Q: How does an antibody grip a surface made largely of alanine, proline, glycine and valine, with short strands, loops and only a few charged side chains? That is the problem posed by this site on a cupin domain-containing protein.

The target sequence is: MTQHVPLADTRAVATPAATMRTYAAPSTAPGLPLAVWRTELPAGSAGPLHRIDVDHVVVVVQGTLVAEVDGVRSELPAGDGIVLPAGRPRRLAAGPGADVVTLTSALPGSQAQVGDGDPVAVPWAS

The starting antibody Fv is: VH: QVQLVQSGAEVKKPGASVKVSCKASGYTSEDDYMHWVRQAPGQGLEWIGYIIPYNGYTYYNQKFKNRVTMTRDTSTSTAYMELSRLRSEDTAVYYCARQKDYPFLPGYTEYIWGQGTTLTVSS VL: DIQMTQSPSSLSASVGDRVTITCKASQSLSSGGTIFLNWYQQKPGKAPKLLIYAASNLASGVPSRFSGSGSGTDFTLTISPVQAEDFATYYCQQFLQRPITFGAGTKLELK

Backbone model:
């Protein structure tokens, strides 16, 4: 079925580092083999080092995304994308000059792990 | 287990500056944000700002923006807050609070608090 | 800035009483089904201690006589029954947006 998902109506989850807004996930589009969300990172914010059990494809819509994958740092301007491989340690941050907006797609139902902690479901992709 | 130990009590005159330290003992992560909160005698809690140890980024409550500087030394696991142009109204207990980030548990945040540093500003 | 209005500023109670403390935010603290409101207990000379997170969830080790409720802008902390160790000051805190703000506090005193 066709589903229009206005930005104002997205399910949002916020952390100190970012706000994630879900366009599609198992809870909102059952049976769809794809999760898609928007991430909003305030200028200068940085998330934790973590791993995800599925690949993420991230496209930068606004600002400069700073991605660290396996210790290798990349700066991605708006229009660029990056593939974040499953199982590889990554950190996402915003450069200090402007807020960052990204769109991310992945297989649904993924889990995240911080350090040696137990895996937990990714709330915006569930 | 992480504990935060702050520098000792300070007595200052109006117009001076103070620099409070907050040292983490035990294992620490650059991921955790370090907040500073103060409490004047008989008053409530007032948020001053935070520093992100990973990249040194700071965000200050606008009330303090022109008088506060937060820094950190990752090699010693120590955060610092400096407040300048002190006034008697700055008399308070100053806390550091380390926010453990649980980015995959929505709405959950947990702070580890230092013991507090008493600042007295008087003539 | 989000203003946090807490009431009452103080109250007296006896051991065994049921007490209710309220907190009102100047705008909704809900985002995507998550509520960015914590409750803290503070005893003299001590740092604050987390009691309730996300408006209604007990923090680890907190007795079930504490409960939180509310959504949007209006929140309530309930202590029932009050015990001797509960005489302290209680604060609500929002962390939806910066600057992080607290209520002015409610001092619970022995009657």
């Amino acid at each position: 079925m066709t589903q229009h998902v206005p930005l104002a109506d997205t399910r949002a989850v916020a952390t100190p580092a970012a706000t994630m807004r879900t366009y599609a996930a198992p809870s909102t589009a059952p049976g769809l083999p794809l999760a898609v969300w928007r991430t909003e990172l305030p200028a200068g914010s940085a998330g934790p080092l973590h791993r995800i059990d599925v690949d993420h494809v991230v496209v930068v819509v606004q600002g400069t995304l700073v991605a660290e994958v396996d210790g290798v740092r990349s700066e991605l301007p708006a229009g660029d994308g990056i593939v974040l491989p499953a199982g590889r340690p990554r950190r996402l941050a915003a450069g200090p000059g402007a807020d960052v907006v990204t769109l991310t797609s992945a297989l649904p139902g993924s889990q995240a792990q911080v350090g040696d902690g137990d895996p937990v479901a990714v709330p915006w992709a569930s | 287990q992480v504990q935060l130990v702050q520098s000792g009590a300070e007595v200052k005159k109006p117009g001076a500056s103070v620099k409070v330290s907050c040292k983490a003992s035990g294992y620490t992560s650059e991921d955790d944000y370090m907040h500073w909160v103060r409490q004047a005698p008989g008053q409530g809690l007032e948020w001053i700002g935070y520093i992100i140890p990973y990249n040194g980024y700071t965000y200050y409550n606008q009330k303090f923006k022109n008088r506060v500087t937060m820094t950190r030394d990752t090699s010693t696991s120590t955060a610092y807050m400096e407040l300048s142009r002190l006034r008697s109204e700055d008399t308070a207990v100053y806390y550091c609070a380390r926010q453990k980030d649980y980015p995959f548990l929505p709405g959950y945040t947990e702070y580890i608090w230092g013991q507090g540093t008493t600042l007295t500003v008087s003539s | 800035d989000i203003q946090m209005t807490q009431s009452p500023s103080s109250l007296s109670a006896s051991v065994g009483d049921r007490v209710t403390i309220t907190c009102k935010a100047s705008q909704s603290l809900s985002s995507g089904g998550t509520i960015f409101l914590n409750w803290y207990q503070q005893k003299p000379g001590k740092a604050p201690k987390l009691l309730i997170y996300a408006a209604s969830n007990l923090a680890s080790g907190v007795p079930s006589r504490f409960s939180g409720s509310g959504s949007g802008t209006d929140f309530t902390l309930t202590i029932s029954p009050v015990q001797a160790e509960d005489f302290a000051t209680y604060y609500c805190q929002q962390f939806l947006q910066r600057p992080i703000t607290f209520g002015a506090g409610t001092k619970l005193e022995l009657k």

A: Such a surface mainly offers nonpolar patches to cover and backbone groups to hydrogen-bond with. Every structure and every effect on binding described here comes from computation rather than experiment. Binder residues carry HC or LC for the heavy or light chain, and unprefixed residues belong to the target. Numbering is sequential along each chain, not by an antibody scheme. Each step is compared with the parent sequence, meaning the best design so far.

Q: What does HC Y57W + HC F104M do?

A: The variant is predicted to bind more weakly. HC F104, in CDR-H3, sits among H50, A112, V114, V120, V122, P123 and W124, and methionine keeps only V120 and P123. In CDR-H2, HC W57 reaches A93 through G95 but gives up the tyrosine's hydrogen bond to the A43 backbone. Either mutation could be responsible, and neither is kept.

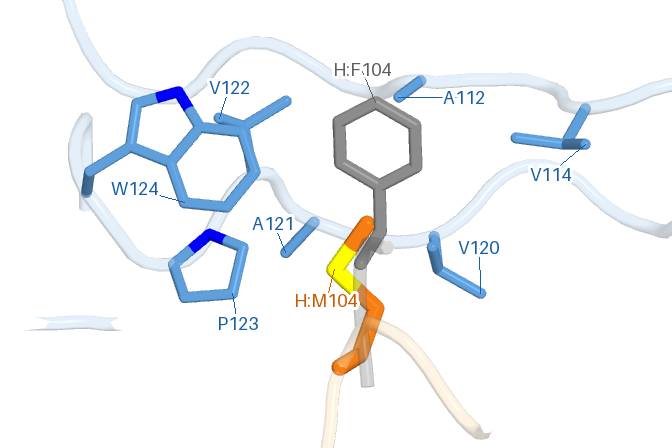
HC F104M near target V114, V120, P123 and W124, with the old side chain gray, the new one orange and target residues blue. Throughout, dashed lines are the polar contacts of just the one model drawn; the discussion ignores those that don't recur across predictions.

Q: And HC F104S + LC F36V?

A: This is also expected to be a weaker binder. Serine only grazes P123, leaving the mostly nonpolar pocket vacant, while valine loses the contact that LC F36 makes with A14. Both mutations remove an aromatic ring, so their costs cannot be separated.

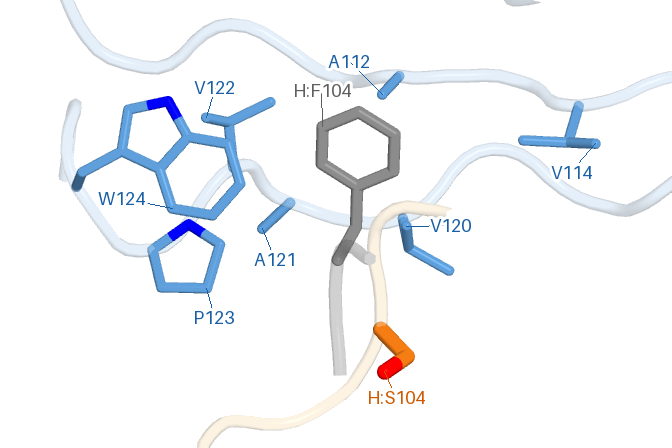
HC F104S beside target A112, V114 and V120 through W124.

Q: What about HC Y54M alone?

A: It is predicted to bind far more weakly. HC Y54, in CDR-H2, lies against A46 and R91 and hydrogen-bonds to E68. Methionine has neither the flat ring nor the hydroxyl, which may be why the variant cannot be placed reliably on the target.

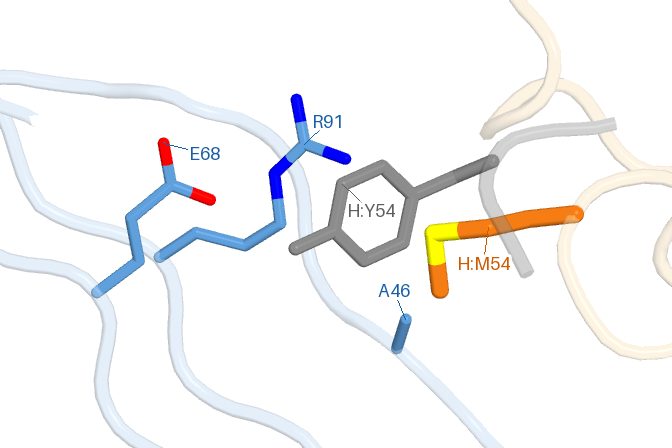
HC Y54M with target A46, E68 and R91.

Q: How does HC Y54E fare?

A: A much weaker binder is expected, again without a dependable binding geometry. Glutamate might seem a partner for R91, but it removes the ring and would bring a negative charge near E68.

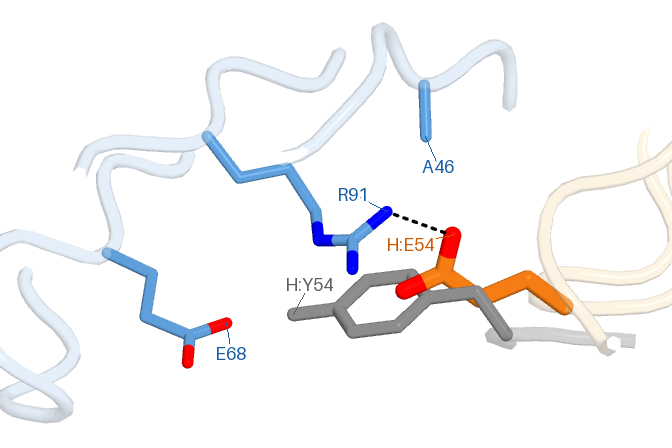
HC Y54E with target A46, E68 and R91.

Q: What happens with HC I52N + HC L105S?

A: The pair is predicted to bind more tightly and enters the parent sequence. HC I52 rests on S45, whereas asparagine just brushes A46. Neither residue at HC 105 holds a steady contact. Elsewhere, HC Y57 picks up S45 and LC S31 bonds to the A12 backbone, but hydrogen bonds from HC Y33 to A46 and HC Y57 to A43 go, as does HC Q99's packing against P16. This mixed exchange does not clearly explain the gain or single out either mutation.

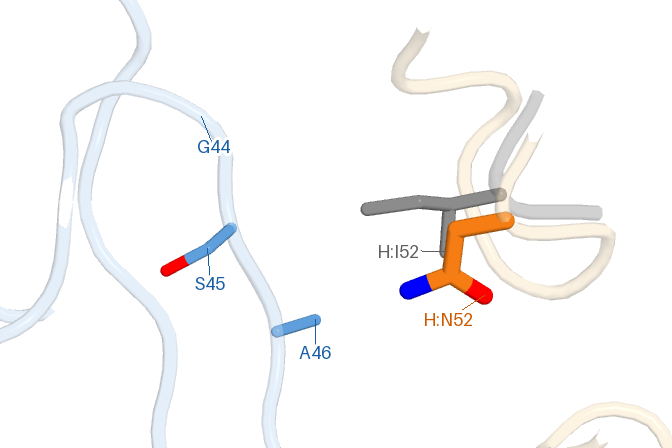
HC I52N beside target G44, S45 and A46.

Q: What comes of HC D31G + HC Y54F?

A: Binding is predicted to be far weaker, and no trustworthy complex emerges. HC D31, in CDR-H1, touches P48, hydrogen-bonds to the L49 backbone and forms a salt bridge with R91. Glycine removes that side chain, while phenylalanine at HC 54 lacks the hydroxyl for E68. Keeping the ring is not enough in this combination.

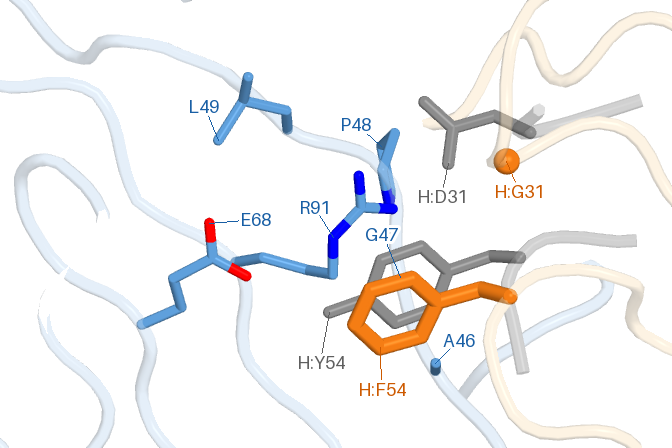
HC D31G + HC Y54F with target P48, L49, E68 and R91.

Q: And HC P103M + LC R98V?

A: The variant is expected to bind about as well, so the parent sequence stays. HC P103 contacts P48 and V114, while methionine keeps P48 and reaches T15, M20 and W124. However, neighboring HC F104 loses V120 and P123, and the light touch of LC R98 on P42 disappears. Gains and losses plausibly cancel.

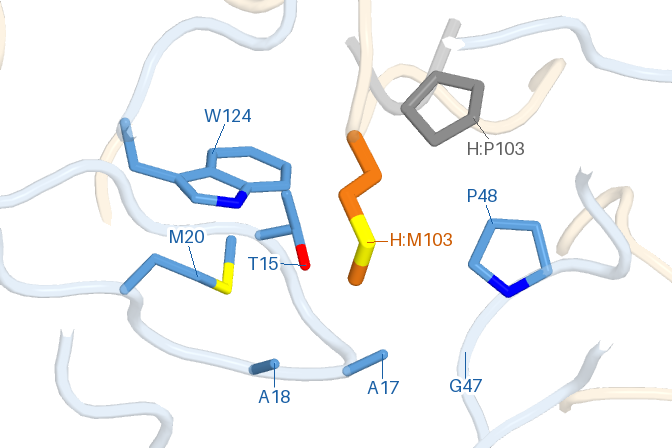
HC P103M among target T15, M20, P48 and W124.

Q: What does HC F104R do?

A: It is expected to make a much weaker binder. Of the phenylalanine's partners, arginine only skims V120. The antibody shifts, and LC S31 and LC G32 lose their hydrogen bonds to A12. A charged group is probably costly to bury in this pocket.

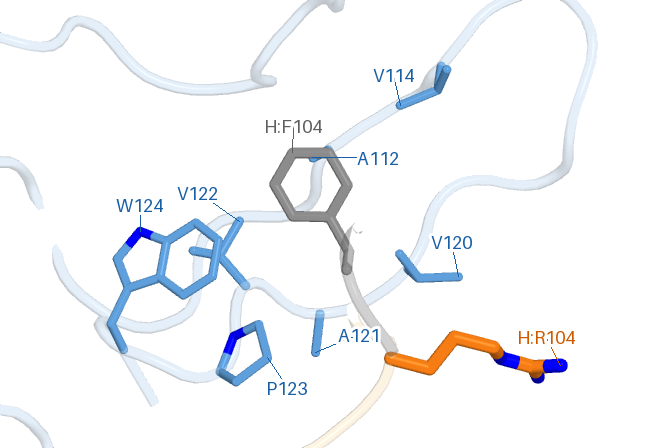
HC F104R beside target A112, V114 and V120 through W124.

Q: How about HC D31M + HC Y54H?

A: This pair is predicted to bind far more weakly, with its placement uncertain. Methionine cannot reproduce the aspartate's bonds to R91 and L49, and histidine is shorter than the tyrosine that reaches E68. Every variant so far that alters HC Y54 suffers, so the separate importance of HC D31 is unresolved.

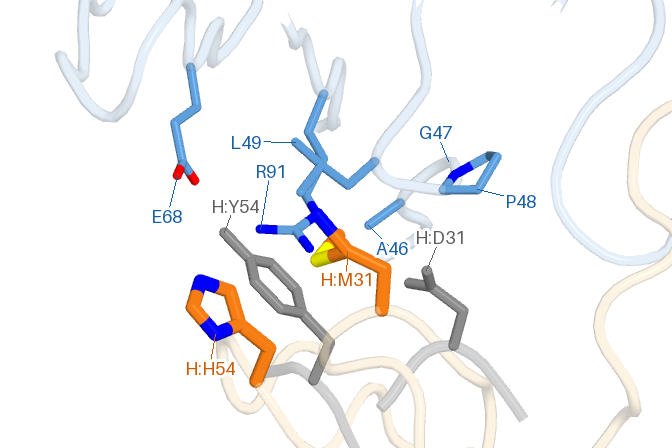
HC D31M + HC Y54H with target P48, L49, E68 and R91.

Q: And HC Y57I by itself?

A: Much weaker binding is predicted, with no convincing arrangement of the complex. HC Y57 covers G44 and S45. A flat ring presumably lies along this exposed backbone better than branched isoleucine can.

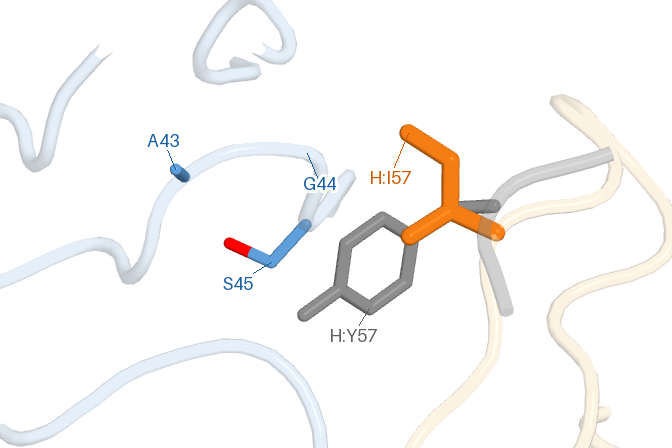
HC Y57I beside target A43, G44 and S45.

Q: What is the effect of HC F104P?

A: The result is expected to be a weaker binder. Proline makes no lasting contact with the pocket, the antibody moves, and both light-chain hydrogen bonds to A12 are lost. Together with the methionine, serine and arginine variants, this suggests that the pocket favors aromatic size and shape as well as nonpolar character.

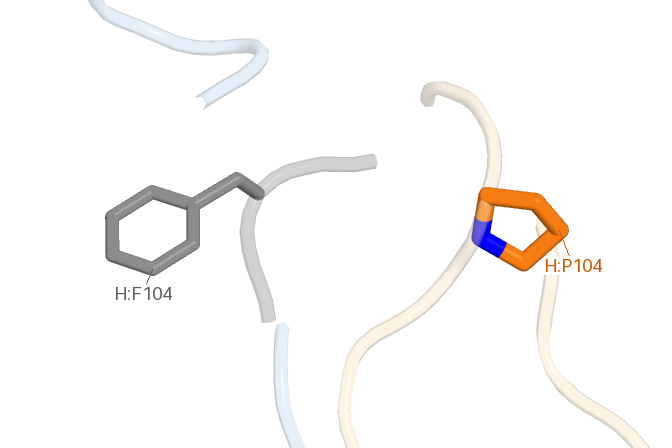
HC F104P, with the old binder laid onto the new pose and no target residue close enough to draw.

Q: What about HC Q99M + LC F36V?

A: It is predicted to bind more weakly. Methionine settles against P16, which HC Q99 only brushes, but valine loses the faint contact of LC F36 with A14. Both steps containing LC F36V fare worse, though neither isolates it.

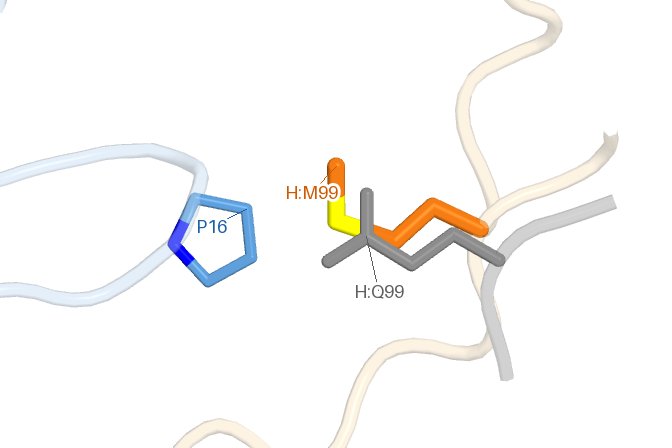
HC Q99M next to target P16.

Q: How does HC D101Y turn out?

A: It is expected to be a stronger binder and becomes the parent sequence. The aspartate, in CDR-H3, has no stable partner on the target. Tyrosine lies against T15 and P16 and hydrogen-bonds to T15. Aromatic faces pair well with proline rings, so the gain probably comes from bringing an unused position into the interface.

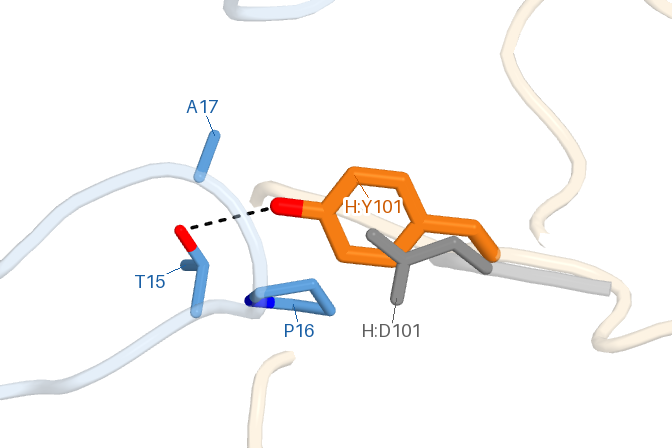
HC D101Y with target T15, P16 and A17.

Q: And HC P103T?

A: Weaker binding is predicted. Proline's contacts with P48 and V114 vanish, and threonine supplies no steady replacement. Since the earlier variant with methionine here holds its ground, nonpolar contact may matter more than proline's rigidity.

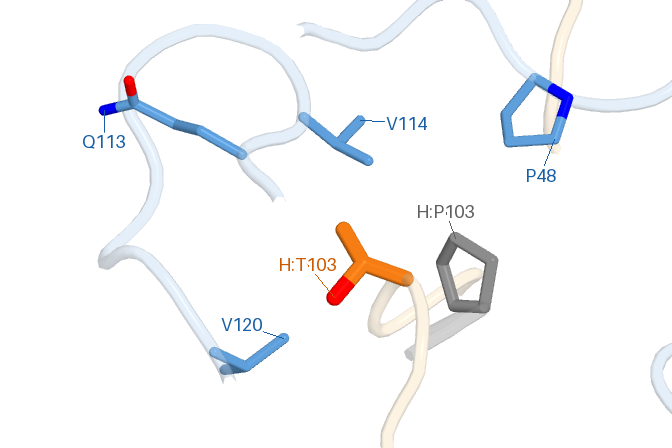
HC P103T near target P48, Q113, V114 and V120.

Q: What does LC F36Y do?

A: The variant is predicted to bind more tightly, and the mutation is carried forward. Phenylalanine, in CDR-L1, hardly reaches A14, whereas tyrosine rests against it and hydrogen-bonds to its backbone. The added hydroxyl likely explains the gain, since alanine offers polar partners only through its main chain.

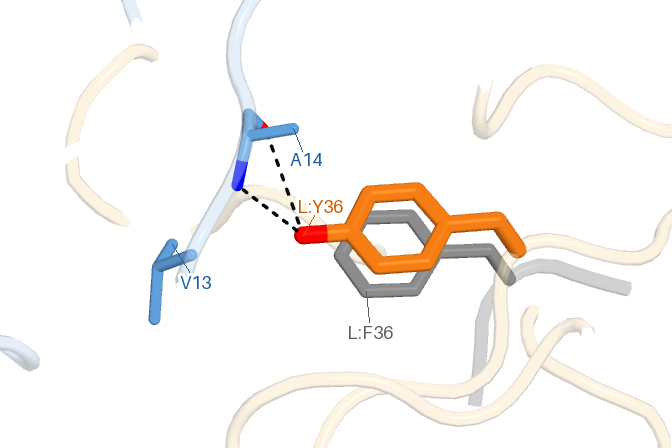
LC F36Y beside target V13 and A14.

Q: What happens with HC N55W + HC Y57S?

A: A far weaker binder is expected. HC N55 bonds to the G44 backbone, while tryptophan spreads over G44, S45, V66 and A93 through G95 and makes backbone bonds of its own. Serine bonds to G44 but lacks the ring of HC Y57. Meanwhile, the HC E30 salt bridge to R91 is lost, along with bonds from HC Y50 and HC N52 to the P16 and A46 backbones. These losses may outweigh the added surface.

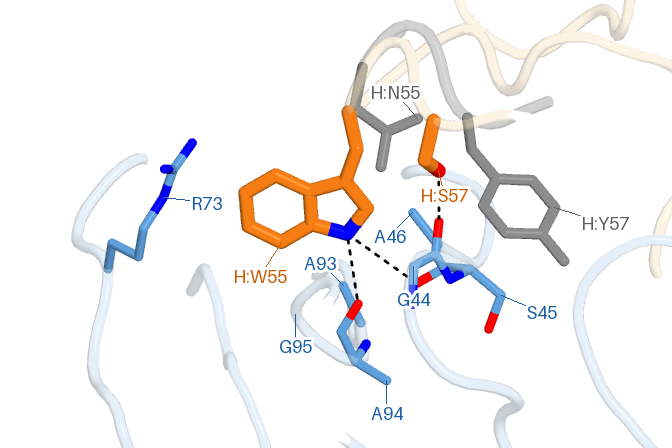
HC N55W + HC Y57S with target G44 through A46 and A93 through G95.

Q: And HC Y108K + LC P99Q?

A: Predicted binding is essentially unchanged, and the parent sequence stays. Neither position steadily engages the target before or after. Elsewhere, HC Y33 gains a bond to A46 and LC R98 meets P42, while HC P103 loses V114.

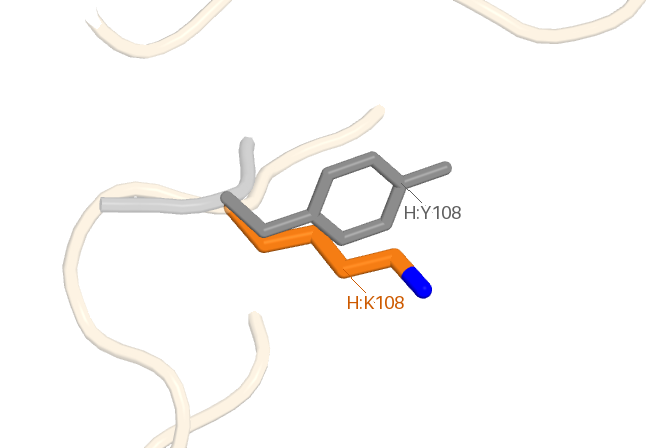
HC Y108K, with no target residue close enough to draw.

Q: Which design is best overall?

A: It carries HC I52N + HC D101Y + HC L105S + LC F36Y and is predicted to bind far more tightly than the start, with a confidently modelled interface.

Its sequence is: VH: QVQLVQSGAEVKKPGASVKVSCKASGYTSEDDYMHWVRQAPGQGLEWIGYINPYNGYTYYNQKFKNRVTMTRDTSTSTAYMELSRLRSEDTAVYYCARQKYYPFSPGYTEYIWGQGTTLTVSS VL: DIQMTQSPSSLSASVGDRVTITCKASQSLSSGGTIYLNWYQQKPGKAPKLLIYAASNLASGVPSRFSGSGSGTDFTLTISPVQAEDFATYYCQQFLQRPITFGAGTKLELK

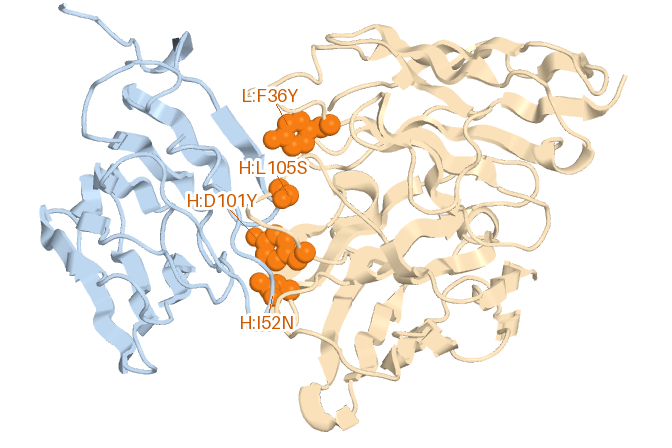
The whole final complex, with the target pale blue, the binder pale orange and side chains that differ from the start as orange spheres.

Q: What does this target want from a binder?

A: The predictions favor well-placed aromatic rings: HC F104 in the pocket around V114 and W124, HC Y54 against R91 with its hydroxyl on E68, and HC Y57 along G44 and S45. They also favor tyrosine at HC 101, which contacts P16 and P48 in the final model, and a nonpolar residue at HC 103.

Around these rings, the favored design bonds to the target's backbone: LC Y36 to A14, LC S31 and LC G32 to A12, HC N52 to A46 and HC N55 to G44. Acidic HC E30 and HC D31 pair with R91. Of these polar positions, only LC 36 has its effect isolated.

The predictions disfavor charged or small residues at HC 104, replacing the tyrosines at HC 54 or HC 57, and adding bulk at the expense of existing bonds. The clearest predicted gains come from giving a barely engaged position a ring with a hydroxyl while leaving the established contacts in place.